# Designing a minibinder for a CBS domain-containing protein

The target was a CBS domain-containing protein from Myxococcota.

Target sequence: MRRLEKTIREIGWTHAVPRLEVGDRVAEAFDAMSREVHDCVLVMRGAELAGIFTSRDFLNRVAALRADPAVVVLGDVMTPAPRTLRPRDPVAFAINWMAIEGFRNVPIVDDDGAVLGVLTVWDVMRHVEDIFDEIDATPRPTPPGGDTSSIISMVDLGGGS

Starting binder sequence: SDRDRDRRLYRELLELVIELAQTDDEERYSEIKEEMREIAERAENKEYFKELIDDFEAQADERRRRRRR

Folding the sequences together gives this model.
């Protein structure tokens, strides 16, 4: 029982994330996110993962610029070539990216690069007690000004920080 | 159903996020934040909605600070 040794496979990930094509319009992503209550869509080029488009991207790259979702092409506003992980990878890699880069969604791919789904901050948060209780026997205070519901705040890997 | 309720609430939330990103009116901006929080109170998955709203507000607040300079 050791901290951060759990794999992504052991904690699981979100399998049913909407998949759209690079040529689809932002309006289609908005509808898909709303219909399925997901904060992202995967953007595909055929069978290959081309990018990810999140509700944060919608706010910053479309809504804030007053761009028309019916006209804007996903390929132009997505995050291209997103960083990915595999089920055998340590959860710690995802937590580190979520903490440092602010990612809320990490695509999960198999060994051939085929998309399996997305590991979300929520997937990690559901298992946060198991992740930390295996290693940390010393209580830590909540960081000042931190969002205690945020996995980044709760997982603050600075045990010596 | 609870899932159908959260689907409708999420769409309402995203529509408010559009308005939040676009309004220059301080009073309306504050009203939109209150409306987003009310959506979270009505949601079945309250924690999920609260986290999204926190992120949306943080992004919008940062953008607004930059524009007002």
């Amino acid at each position: 029982m050791r901290r951060l040794e759990k794999t992504i496979r052991e904690i699981g990930w979100t399998h049913a994330v909407p998949r759209l094509e690079v040529g689809d319009r932002v309006a289609e992503a908005f509808d898909a996110m709303s219909r399925e209550v997901h904060d992202c869509v995967l953007v595909m080029r055929g069978a290959e993962l081309a990018g990810i488009f999140t509700s944060r991207d919608f706010l910053n790259r479309v809504a804030a610029l007053r761009a028309d979702p019916a006209v804007v092409v996903l390929g132009d506003v997505m995050t291209p070539a997103p960083r990915t992980l595999r089920p055998r990878d340590p959860v710690a890699f995802a937590i580190n990216w979520m903490a440092i880069e602010g990612f809320r969604n990490v695509p999960i791919v198999d060994d051939d690069g085929a998309v399996l789904g997305v590991l979300t901050v929520w997937d990690v948060m559901r298992h946060v007690e198991d992740i930390f209780d295996e290693i940390d026997a010393t209580p830590r205070p909540t960081p000042p000004g931190g969002d205690t519901s945020s996995i980044i705040s709760m997982v603050d890997l600075g045990g010596g920080s | 159903s609870d899932r159908d309720r959260d689907r409708r609430l999420y769409r309402e939330l995203l529509e408010l996020v559009i308005e939040l990103a676009q309004t220059d009116d301080e009073e309306r901006y504050s009203e939109i934040k209150e409306e987003m929080r009310e959506i979270a109170e009505r949601a079945e998955n309250k924690e999920y909605f609260k986290e999204l709203i926190d992120d949306f507000e943080a992004q919008a607040d940062e953008r607004r600070r930059r524009r007002r300079r």

All structures and outcomes described here were computed, and none was tested at the bench.

## The central turns of helices 1 and 3

The first design made the substitution L14I in binder helix 1, where leucine had rested against target F30. Think of L14I as a large downgrade to predicted binding. The isoleucine reached target F30 and F58, but the binder shifted and its R7 and Y10 lost contact with target V37. Isoleucine branches closer to the backbone than leucine does, and that shape may have fitted poorly. The starting sequence remained the template, meaning the best design so far.

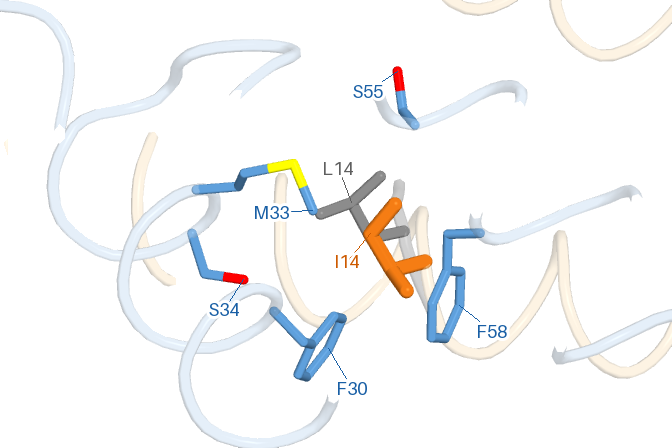
L14I near target F30 and F58, with the old side chain in gray, the new one in orange and target residues in blue. Here and below, any dashes link polar atoms that lie close in one sampled model; the text follows the consensus of the predictions, so the two can differ.

E51L replaced a helix 3 glutamate that lay against target W122. In this variant, predicted recognition of the target was intact. The leucine only grazed target V121, M125 and D156, while binder D55 gained a salt bridge to target R104. These changes may have offset each other, and the template kept E51.

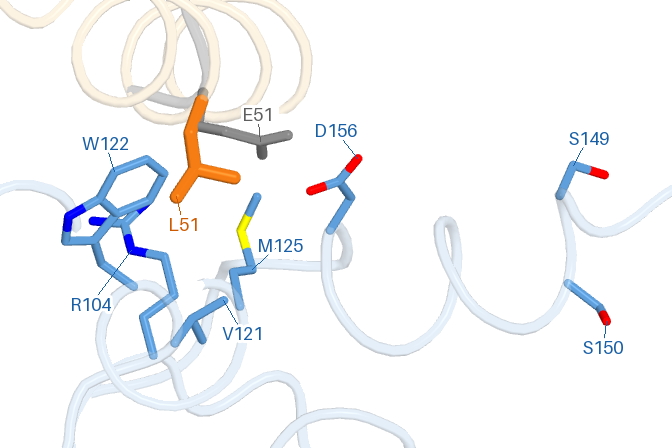
E51L among target R104, V121, W122, M125 and D156.

I18Y changed a helix 1 residue that contacted target F58 and A63. With I18Y in place, the binder was predicted to outperform the template by a wide margin. Tyrosine kept those contacts, reached target P69 and formed a hydrogen bond to the backbone of target A67. Binder E15 and A21 also met target F30 and L59, respectively. The ring probably covered more nonpolar surface while carrying its hydroxyl out to the target's loop. This design became the template.

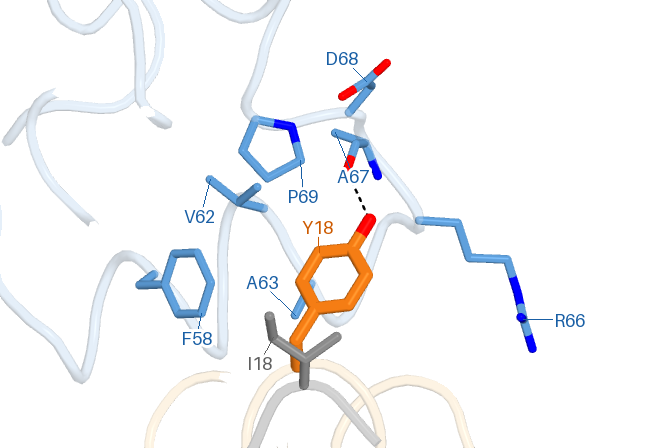
I18Y beside target F58, A63, A67 and P69.

L52I altered the helix 3 leucine next to target D39. Versus the template, it was expected to bind about equally well. Isoleucine still touched D39, and binder F49 gained target V37, although binder Y10 lost target S34 and its hydrogen bond to the H38 backbone. This site seemed less particular about branching than position 14. L52 was retained.

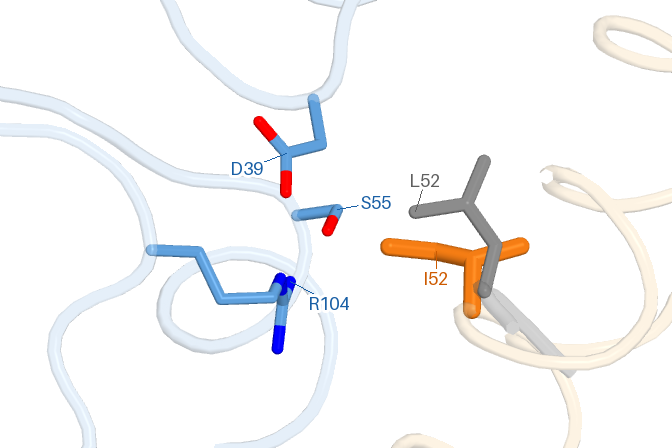
L52I with target D39, S55 and R104.

## The contact face of helix 1

R7T shortened an arginine that touched target R35 and V37 and hydrogen-bonded to the R35 backbone. Think of R7T as a neutral substitution for predicted binding. Threonine gave up V37 but preserved the contact and hydrogen bond with R35, suggesting that arginine's length and charge were dispensable here. The template was unchanged.

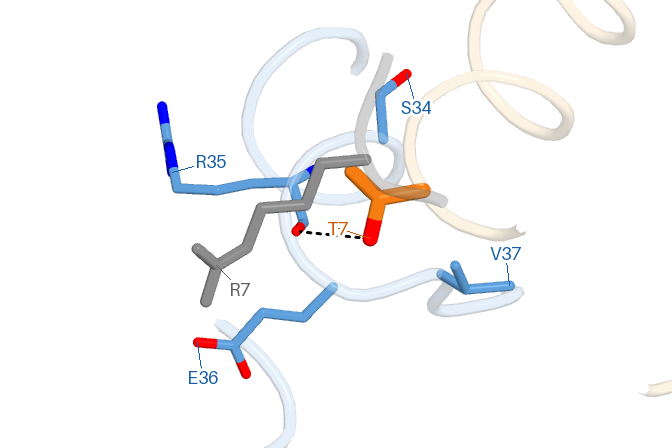
R7T alongside target R35 and V37.

R11Y replaced an arginine that lay across target F30 and S34 and formed a salt bridge with target D31. Modelled recognition of the target was far poorer in this variant. The binder moved, putting the tyrosine against target L4 and I95. Binder A21 lost target L59, Q22 lost its hydrogen bond to the target A63 backbone, and D55 lost its salt bridge to target R56. Arginine had probably helped fix the pose by combining a nonpolar stem with a charged tip, which tyrosine could not reproduce. R11 stayed.

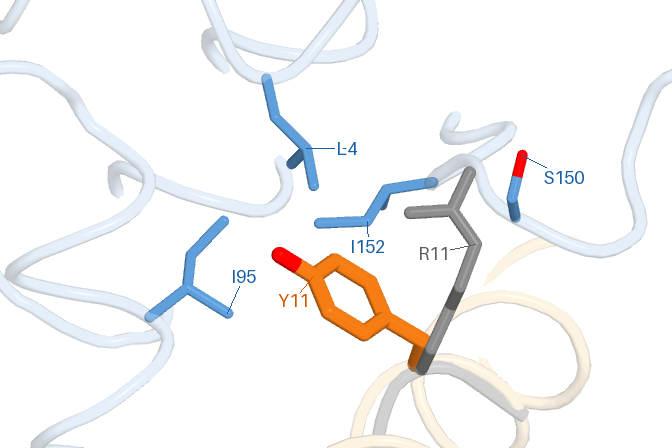
R11Y near target L4 and I95, with the old binder laid onto the new pose.

Y18M exchanged the tyrosine that contacted target F58, A63 and P69 and bonded to the A67 backbone. With methionine in place, the binder was predicted to underperform the template. Like the original isoleucine, methionine touched only F58 and A63, and the contacts of binder E15 with target F30 and binder A21 with target L59 disappeared. Together, the residues tried at position 18 suggested that hydrophobicity alone was insufficient, though they did not separate the value of the ring from that of its hydroxyl. Y18 was kept.

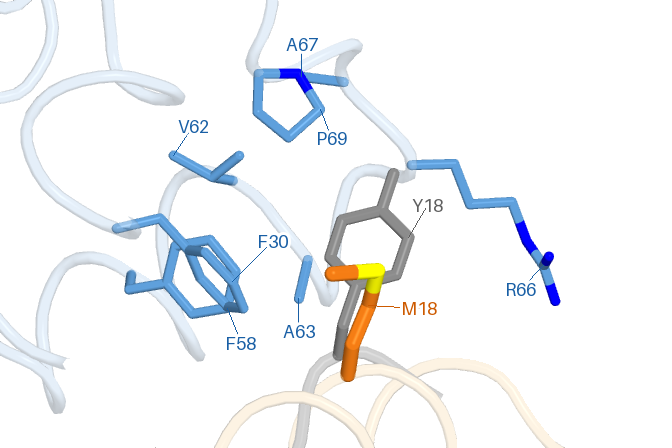
Y18M with target F58, A63, A67 and P69.

## Helix 3 and the loop after helix 1

F56I removed a helix 3 aromatic ring that sat against target S55 and L59. Compared with the template, F56I was computed to bind about as well. The smaller isoleucine hardly reached either residue. Binder A21 and Q59 also lost target L59, but binder V17 gained target F58 and binder Q22 formed a hydrogen bond to target R66. Such readjustments may have compensated for the missing ring. The template retained F56.

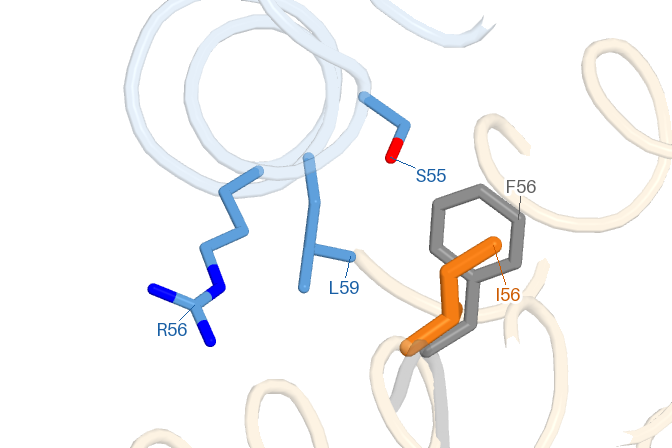
F56I facing target S55, R56 and L59.

Q22P changed the loop just beyond helix 1. The glutamine had hydrogen-bonded to the backbone of target A63 and touched target R66, to which its own backbone also bonded. Think of Q22P as an upgrade to predicted binding. Proline nestled against target A64 and R66 without those hydrogen bonds, and binder V17 gained target F58. Because proline restricts backbone rotation, it may have held the loop in a suitable shape while supplying a compact nonpolar surface. This design, carrying Y18 and P22, became the template.

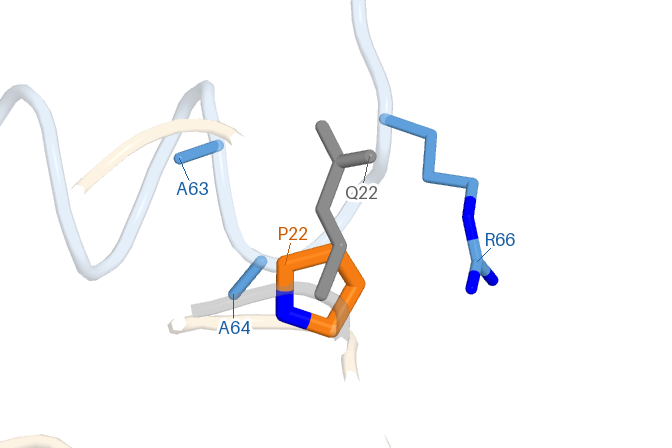
Q22P against target A63, A64 and R66.

Y48V replaced a helix 3 tyrosine that touched target V37 and W122 and hydrogen-bonded to the backbones of target V37 and D39. In the Y48V variant, predicted recognition was essentially preserved. Valine retained only W122. Elsewhere, binder R7 gained a salt bridge to target E36 and binder P22 met target A63, while binder L14 lost target F58. The tyrosine's hydrogen bonds therefore appeared expendable, or at least replaceable. The substitution was not carried forward.

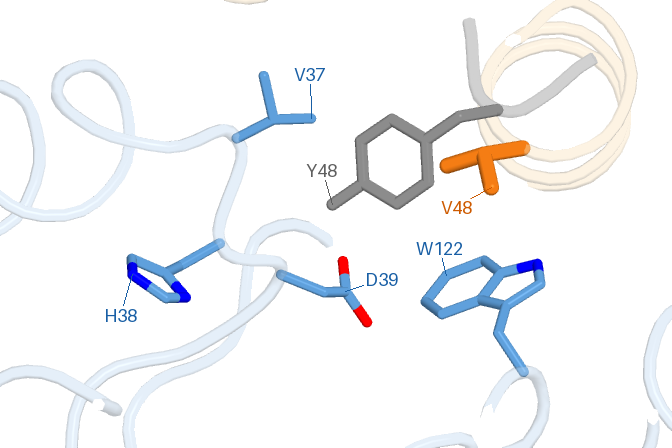
Y48V with target V37, D39 and W122.

E47P altered the adjacent glutamate, which also leaned on target W122. With proline there, the binder matched the template in the predictions. The W122 contact persisted, and binder F49 picked up target V37. Proline is often tolerated near the beginning of a helix, which may explain why it did no apparent harm. E47 remained.

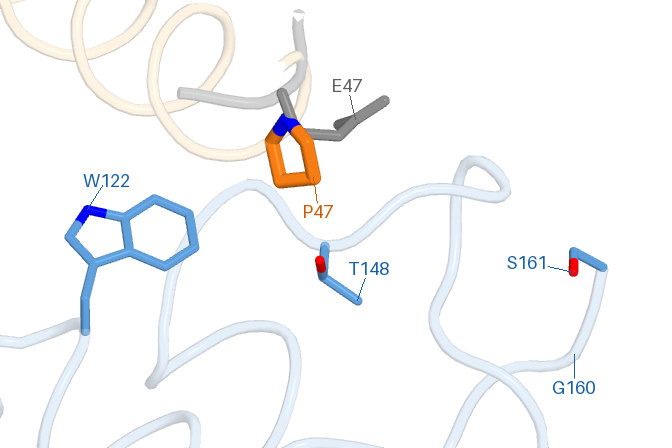
E47P next to target W122.

## The interface rim and the surface around target R56 and F58

D6M replaced a helix 1 aspartate that only brushed target V37. Versus the template, D6M was predicted to bind far worse. The complex could not be modelled with confidence, so no new contacts could be assigned. The aspartate's slight contact did not explain so large an effect. The template kept D6.

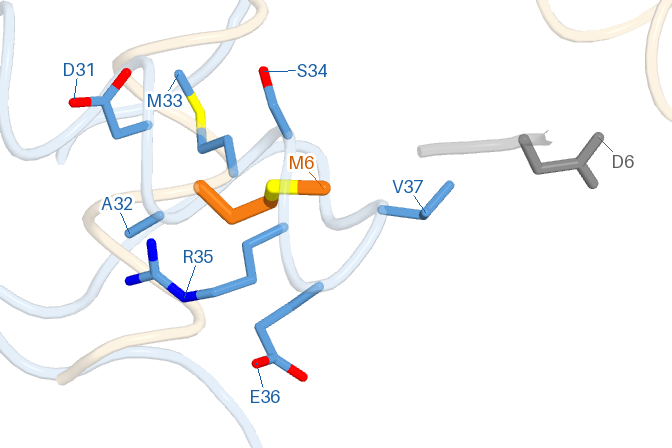
D6M near target V37, with the variant laid onto the earlier design's pose.

K50T changed a helix 3 lysine that had no consistent contact with the target. Think of this substitution as neutral for computed binding. Threonine likewise found no lasting partner, although binder F49 gained target V37. Position 50 probably lay outside the working interface, and K50 was left in place.

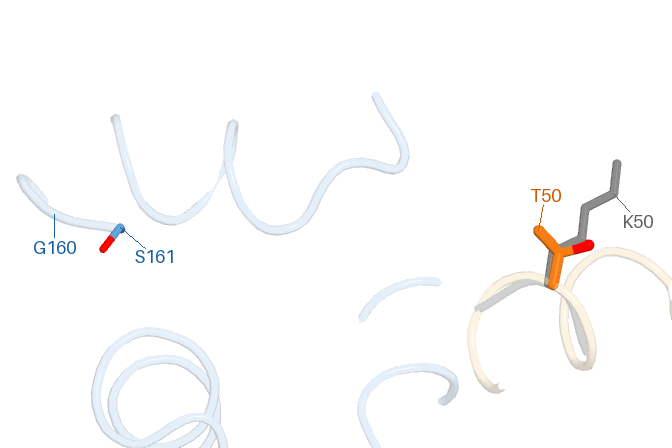
K50T with target G160 and S161.

V17E introduced a charge into helix 1, where valine touched target F58 and L59. In the V17E variant, recognition was predicted to be poorer. Glutamate kept F58 but lost L59. Binder F56 gained target F58, whereas binder R11 lost target F30, A21 lost target L59, and Y48 lost its hydrogen bond to the target D39 backbone. A carboxylate is costly to withdraw from water, and this nonpolar patch probably offered little in return. V17 stayed.

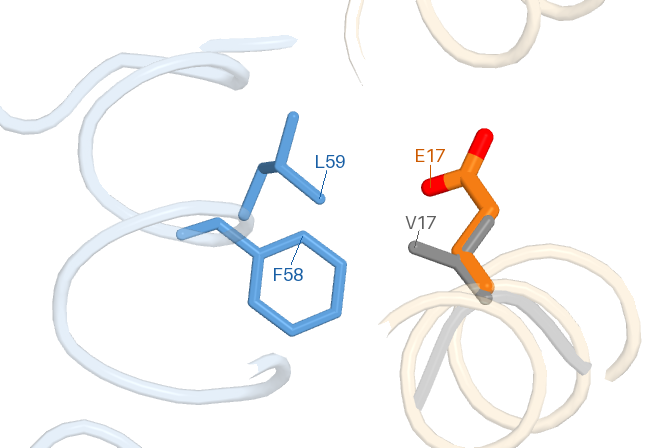
V17E beside target F58 and L59.

E47Q removed the charge from the helix 3 glutamate beside target W122. With E47Q in place, the binder was expected to perform on a par with the template. Glutamine kept W122 and added contact and a hydrogen bond with target T148. Since glutamate, proline and glutamine all fared alike, position 47 seemed to need neither a charge nor that extra bond. The template did not change.

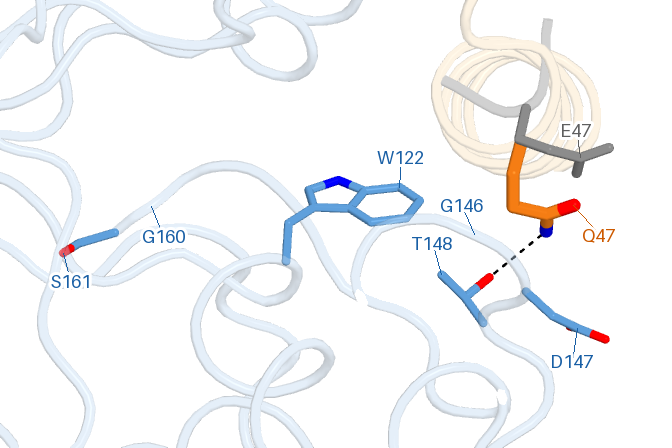
E47Q with target W122 and T148.

D55N neutralized the helix 3 aspartate that formed a salt bridge with target R56. Relative to the template, D55N bound worse in the predictions. Asparagine lost the bridge and lay against target R104 instead. Binder R7 gained a salt bridge to target E36 and F49 met target V37, while Y48 lost its hydrogen bond to the target D39 backbone. Aspartate and asparagine are almost the same size, so the missing charge near these target arginines was the likeliest cause. D55 was retained.

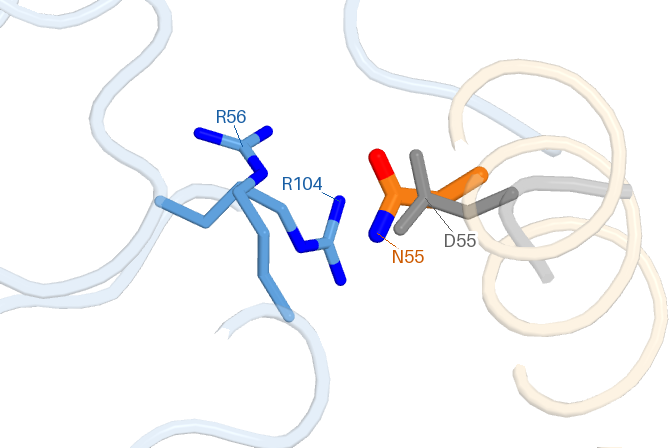
D55N with target R56 and R104.

D54R reversed the charge of the preceding residue, which made no persistent contact with the target. Think of D54R as a neutral change for predicted binding. The arginine also remained unpaired, suggesting that charge mattered in this stretch of helix 3 only where it had a partner. The template kept D54.

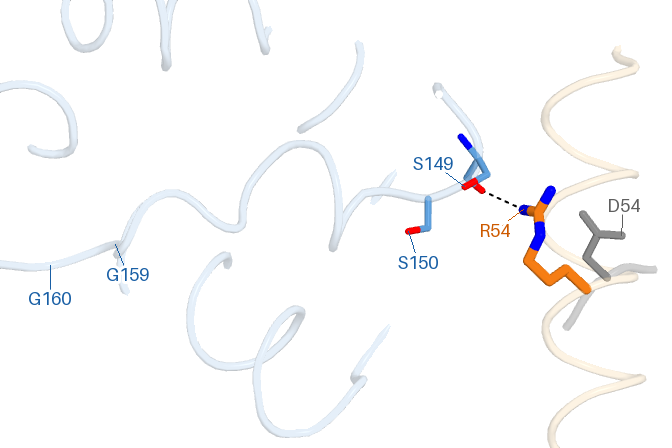
D54R with target S149, S150, G159 and G160.

## The interface as a whole

The best design carried I18Y and Q22P. It was predicted to bind far better than the starting sequence, and its interface was modelled with confidence.

Final binder sequence: SDRDRDRRLYRELLELVYELAPTDDEERYSEIKEEMREIAERAENKEYFKELIDDFEAQADERRRRRRR

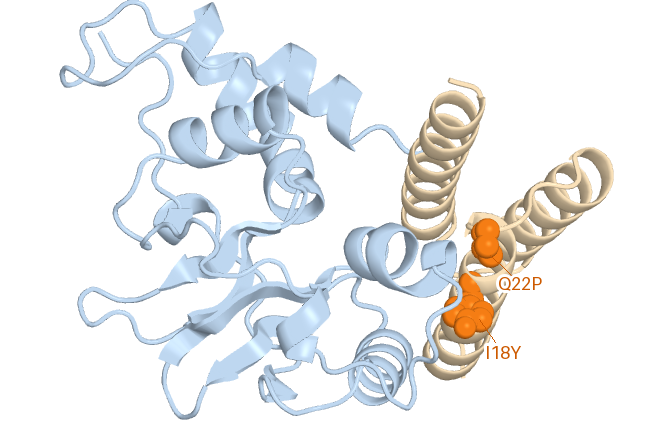
The final complex, with the target in pale blue, the binder in pale orange and the side chains changed by I18Y and Q22P as orange spheres.

The predictions favored a binder whose helix 1 fitted closely over target F30, F58, L59 and A63. On the binder, this meant leucine rather than isoleucine at 14, nonpolar valine rather than glutamate at 17, and tyrosine at 18, reaching toward target A67 and P69. Proline at 22 suited the surface of target A64 and R66. Charge was favored where it had a specific partner, with binder R11 paired to target D31 and binder D55 to target R56.

Binder positions 7, 47, 48, 50, 51, 52, 54 and 56 tolerated the substitutions tried, one at a time, without a predicted gain. The changes to avoid, according to the predictions, were early branching at 14, a negative charge at 17, a smaller aliphatic residue at 18, tyrosine at 11, loss of the charge at 55 and, for reasons the contacts left unclear, methionine at 6.